Student: What is the target, and where does the binder sit?

Tutor: It is the SWIB/MDM2 domain of human SMARCD1, a subunit of the SWI/SNF chromatin-remodelling complex. The site is mostly helical, with aromatic and aliphatic side chains alongside several charged ones. Every structure and binding effect here is computed rather than measured.

Student: The target sequence is: YQPPQFKLDPRLARLLGIHTQTRPVIIQALWQYIKTHKLQDPHEREFVICDKYLQQIFESQRMKFSEIPQRLHALLMP

The starting design, a 67-residue minibinder, is: MSKKERRIAELRKLIENNLILLGVFIKLFKRVLKKKGASKEKIREYRDYVVHSAKVVERLVEELEAQ

Co-folded model of the target and the binder:
């Protein structure tokens, strides 16, 4: 089984090291980035405190991880 | 700690992190299914998140069992 593949926004592609992939793979890579860089709010773990790179990409200082699928649509090309 | 013990500890953390992610996707998929007017494409998208996350957990458990 394979979901459709998408080309990533160049900034996100550089951050994750992925140029073309499925949405689930992209989100999992982003989750790993968030865990590796310890970007979860320690008091409200459903929230991501964006570092400077995520702020530029997602144009937000703080976001819920659950919002990322919706936010990704603007960063992915068929 | 031995290399084997270090890898087992690492795999347990990866499984835990991916179980959390799977839980998020299950919640989101349930929400999409309750939404009136959600397209078949949107339902398929969120199903894909759940299926992929579960397969990652399965692969990690298989690696843990091989230690």
């Amino acid at each position: 089984y394979q979901p459709p593949q998408f080309k990533l926004d160049p900034r996100l592609a550089r951050l994750l090291g992925i140029h073309t992939q499925t949405r689930p793979v992209i989100i999992q890579a982003l989750w790993q980035y968030i865990k590796t860089h310890k970007l979860q709010d320690p008091h409200e773990r459903e929230f991501v405190i964006c570092d400077k790179y995520l702020q530029q990409i997602f144009e937000s200082q703080r976001m819920k991880f659950s919002e990322i699928p919706q936010r990704l649509h603007a960063l992915l090309m068929p | 700690m031995s290399k084997k013990e270090r890898r087992i500890a690492e795999l347990r953390k990866l499984i835990e992190n991916n179980l959390i992610l799977l839980g998020v996707f299950i919640k989101l998929f349930k929400r999409v299914l309750k939404k009136k007017g959600a397209s078949k494409e949107k339902i398929r998208e969120y199903r894909d998140y759940v299926v992929h996350s579960a397969k990652v957990v399965e692969r990690l458990v298989e690696e843990l069992e091989a230690q």

The best design so far serves as the template for each candidate. The first substitution is N18D, in binder helix 1, where Asn18 hydrogen-bonds to the target's Gln28. What happens?

Tutor: It is predicted to strengthen binding, and this candidate becomes the template. Asp18 keeps the same hydrogen bond, so the contacts alone don't explain the gain.

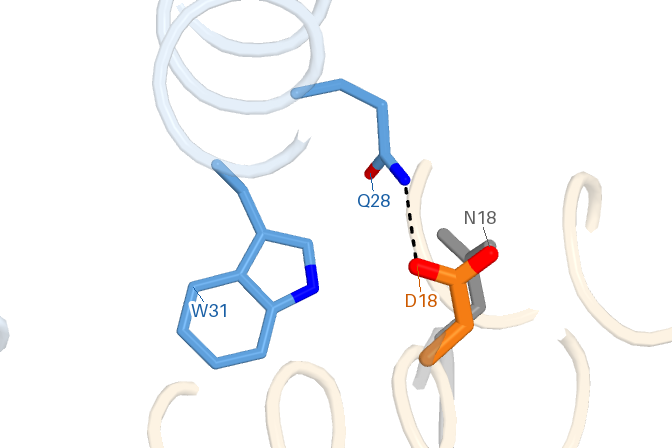
N18D beside target Gln28 and Trp31, with the old side chain gray, the new one orange and target residues blue. Dashes in these pictures mark polar contacts in a single prediction; the text goes by what most predictions agree on, which may be fewer bonds.

Student: Binder Ile20 rests against the target's Trp31. What about I20W?

Tutor: This is a far better predicted binder, so Trp20 is carried forward. It touches target Trp31, Arg45 and Glu46, while Arg45 gains a salt bridge to binder Glu16 and a hydrogen bond to binder Asn17. The broad indole probably covers surface that isoleucine cannot reach.

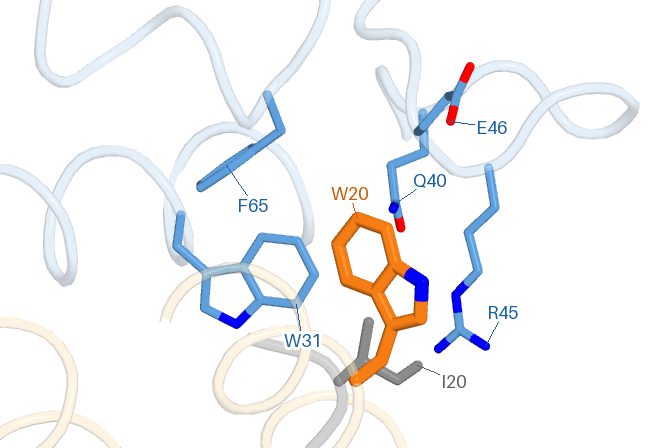
I20W with target Trp31, Gln40, Arg45, Glu46 and Phe65.

Student: And E16D with Y46F? Glu16 pairs with target Arg45, and Tyr46, in helix 2, lies against target Pro69.

Tutor: The pair underperforms in silico and is dropped. Both new residues keep those contacts, but among other shifts, binder Leu21 loses target Phe65. That may contribute, though neither substitution can be singled out.

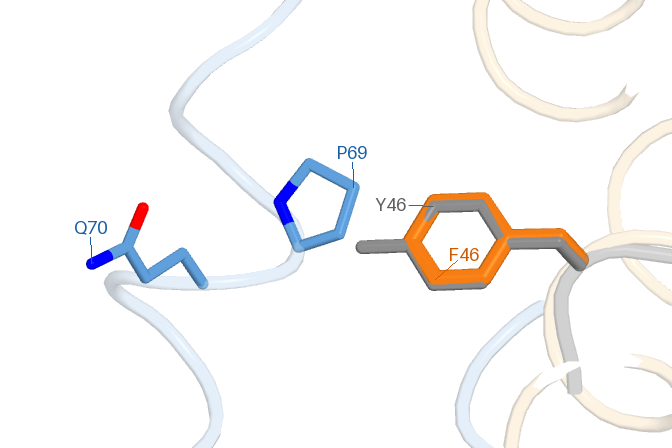
Y46F with target Pro69 and Gln70.

Student: In the template, Asp18 hydrogen-bonds to target Gln28 and Trp31, and Arg44 touches target Tyr1. How do D18N and R44W fare together?

Tutor: They are predicted to weaken binding, so the template stands. Trp44 still meets Tyr1, but Asn18 bonds only to Gln28, and binder Asn17 loses its bond to target Arg45. Undoing the earlier aspartate gain is a plausible cause, though Trp44 may share the blame.

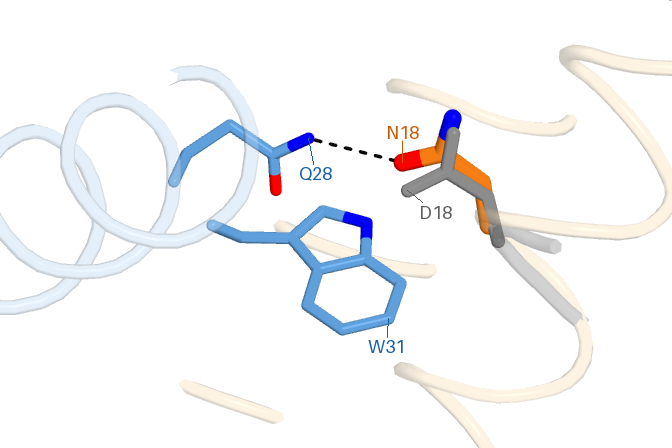
D18N with target Gln28 and Trp31.

Student: What of N17D plus L21F? Asn17 contacts target Lys35 and Arg45, while Leu21 sits against target Trp31 and Phe65.

Tutor: This candidate outperforms the template in silico and replaces it. Asp17 forms a salt bridge with Arg45, and Phe21 adds target Ile27 to leucine's partners. Binder Val24 and Leu28 pick up target Phe65 and Pro69, respectively, although Asp18 loses its bond to target Gln28. Charge pairing, fuller hydrophobic packing or both could be responsible.

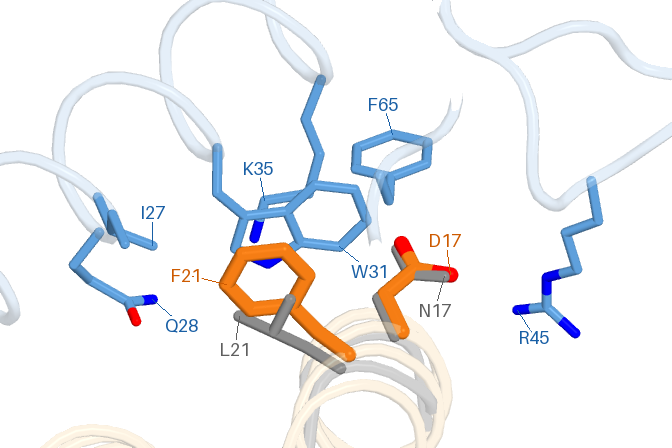
L21F and N17D with target Ile27, Gln28, Trp31, Lys35, Arg45 and Phe65.

Student: Binder Ser53 only grazes target Gln28. What does S53T do?

Tutor: Predicted binding is about the same, and serine stays. Threonine is just as marginal a contact, which may be why its extra methyl matters little, despite a few contacts gained by binder Asp17 and Asp18.

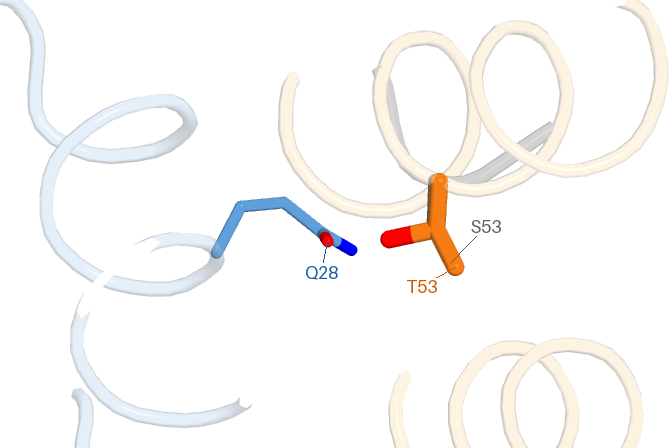
S53T with target Gln28.

Student: Binder Glu45 lies along target Arg23, forms a salt bridge with it and hydrogen-bonds to target His73. How about E45Y?

Tutor: It is expected to hurt, so glutamate remains. Tyr45 still touches Arg23 and hydrogen-bonds to it, but the salt bridge and the His73 bond are gone. A neutral ring seems a poor replacement for the carboxylate here.

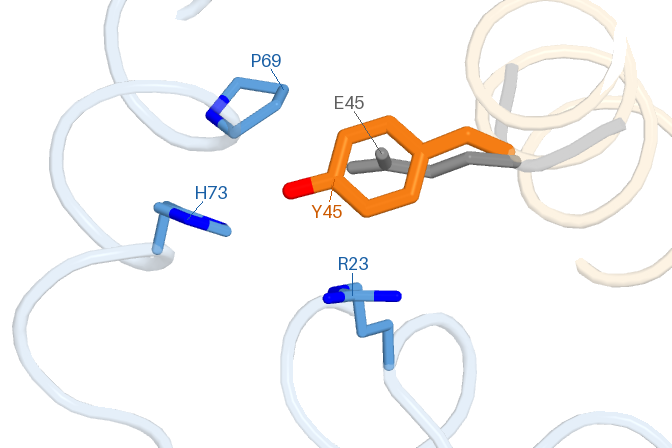
E45Y with target Arg23, Pro69 and His73.

Student: Binder Trp20 now contacts target Trp31, Arg45, Glu46 and Phe65. What follows from W20Q?

Tutor: The candidate is predicted to bind far worse and is set aside. Gln20 merely brushes Arg45, binder Glu16 and Asp17 both lose their salt bridges to it, and Phe21 parts from target Phe65. The indole appears to support its neighbours' contacts as well as making its own.

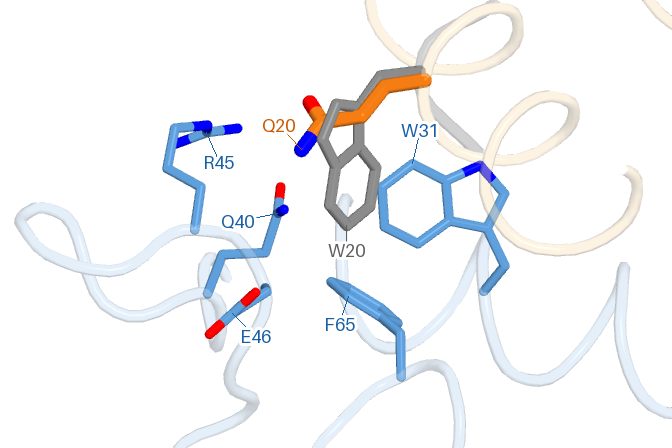
W20Q with target Trp31, Gln40, Arg45, Glu46 and Phe65.

Student: Take E16Y with Y46V, where Glu16 pairs with target Arg45 and Tyr46 meets target Pro69. What is the result?

Tutor: They come out roughly level with the template in silico, and neither is kept. Tyr16 hardly reaches Arg45, and Val46 has no consistent partner. Binder Asp17 also loses its salt bridge, and Leu28 loses target Ser66 and Pro69. The contacts don't explain why these losses cost so little.

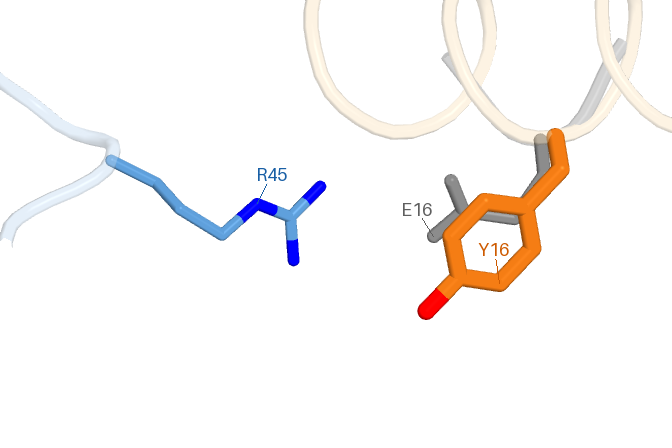
E16Y with target Arg45.

Student: And E16Y alone, replacing that same partner of target Arg45?

Tutor: Again predicted binding is essentially unchanged, and Glu16 stays. Tyr16 only skims Arg45, and the salt bridges from binder positions 16 and 17 both disappear, so they seem dispensable. Comparing this candidate with the previous one suggests that Y46V has little effect either.

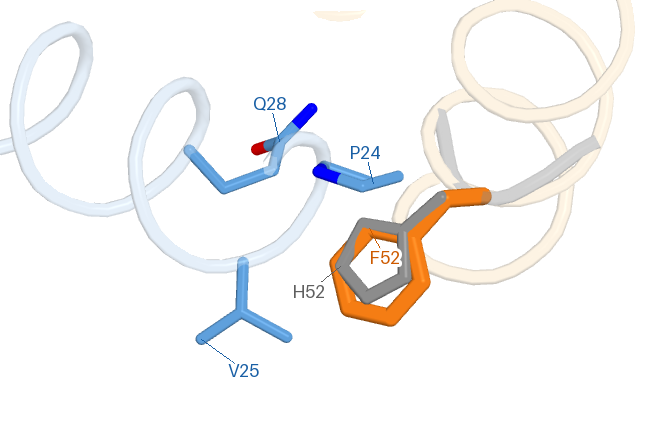
H52F with target Pro24, Val25 and Gln28.

Student: That brings in H52F, which in order comes before E16Y alone. Binder His52 touches target Pro24. How does it compare?

Tutor: It is expected neither to help nor to hurt, so histidine is retained. Phe52 spreads across target Pro24, Val25 and Gln28, but touching more residues need not improve a design.

Student: W20E also precedes the lone E16Y. What happens when glutamate replaces the tryptophan lying against target Trp31, Arg45, Glu46 and Phe65?

Tutor: The result is a far poorer predicted binder, and Trp20 stays. Glu20 hydrogen-bonds to target Gln40 and forms a salt bridge with Arg45, while binder Glu16 and Asp17 lose theirs. Since isoleucine, glutamine and glutamate all fall well short of tryptophan, broad aromatic packing is probably what this position needs.

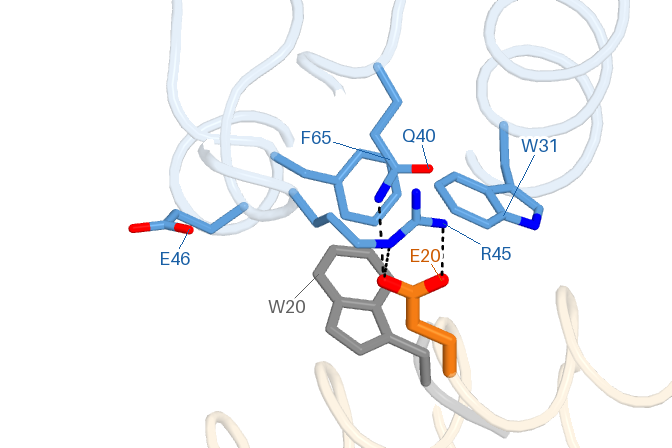
W20E with target Trp31, Gln40, Arg45, Glu46 and Phe65.

Student: How does that compare with E16Y alone, which also affects the pairing with target Arg45?

Tutor: E16Y is neutral in silico while giving up the same two salt bridges. That points to the lost indole as the likelier cause of the large drops at position 20.

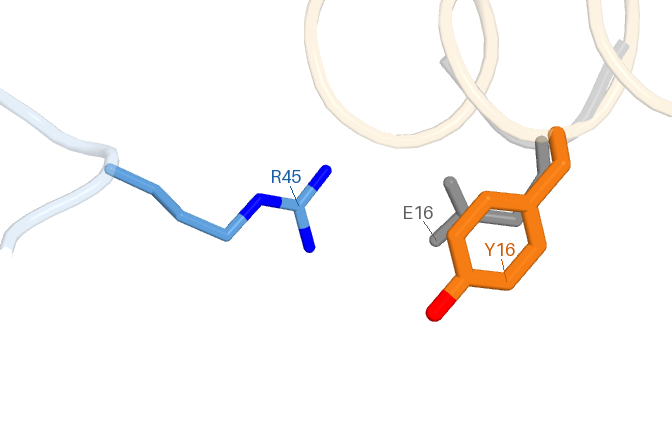
The single substitution E16Y with target Arg45.

Student: Binder Arg44 leans on target Tyr1. What does R44L bring?

Tutor: It is predicted to bind about equally well, and the template is unchanged. Leu44 scarcely reaches Tyr1, suggesting that this contact contributes little.

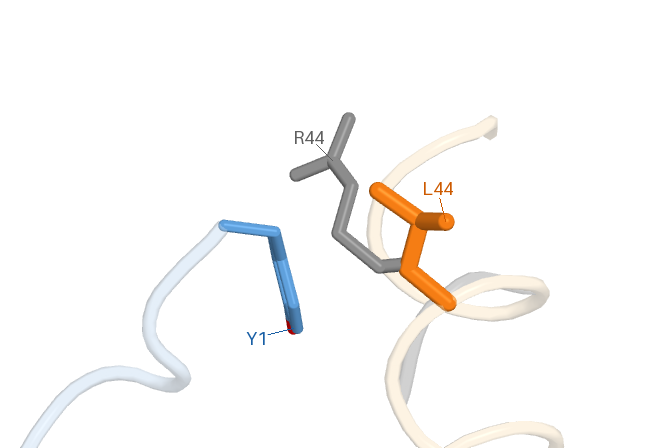
R44L with target Tyr1.

Student: And H52T, at the histidine touching target Pro24?

Tutor: It makes no appreciable difference in silico and is not adopted. Thr52 contacts target Pro24 and Gln28, while binder Asp48 loses its hydrogen bond to target Tyr1. With histidine, phenylalanine and threonine faring alike, this position looks tolerant.

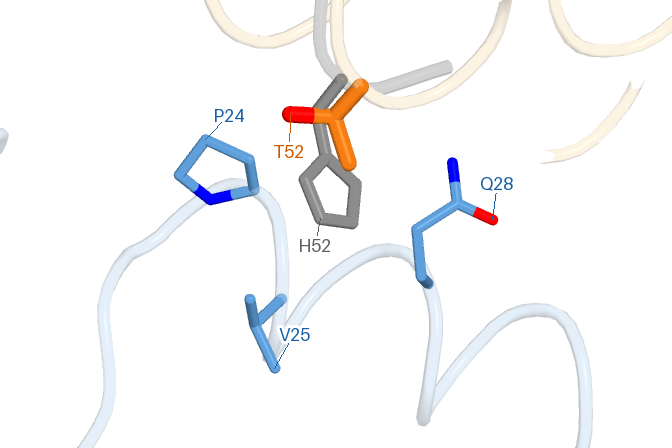
H52T with target Pro24, Val25 and Gln28.

Student: Which design is best overall?

Tutor: The template carrying N17D, N18D, I20W and L21F, which is predicted to bind far better than the start and has a confidently modelled interface. Its sequence is: MSKKERRIAELRKLIEDDLWFLGVFIKLFKRVLKKKGASKEKIREYRDYVVHSAKVVERLVEELEAQ

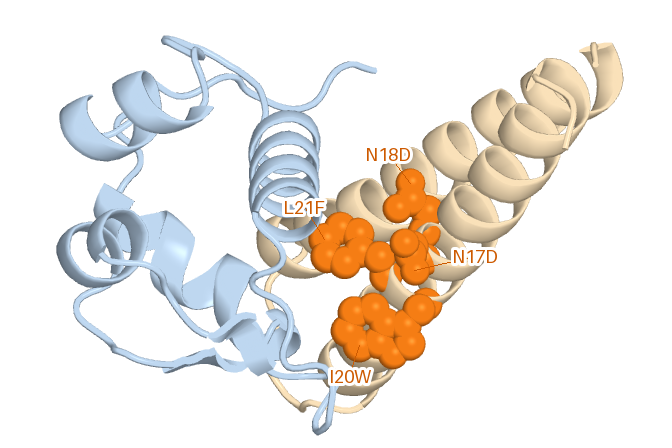
The whole final complex, with the target pale blue, the binder pale orange and the side chains changed from the start as orange spheres.

Student: So what does this target want from a binder?

Tutor: Above all, the predictions favor tryptophan at binder position 20, against target Trp31, Arg45, Glu46 and Phe65. They favor aspartate at 18, which ends up bonding to target Trp31 and pairing with Lys35, and glutamate at 45, facing target Arg23 and His73. Binder Asp17 and Phe21 are favored as a pair, with the ring meeting target Ile27, Trp31 and Phe65.

Binder positions 16, 44, 46, 52 and 53 accept some substitutions without predicted gain, though E16D with Y46F and D18N with R44W are disfavored. The changes to avoid are trading the acid at 45 for tyrosine and, most of all, replacing the indole at 20 with a smaller polar or acidic side chain.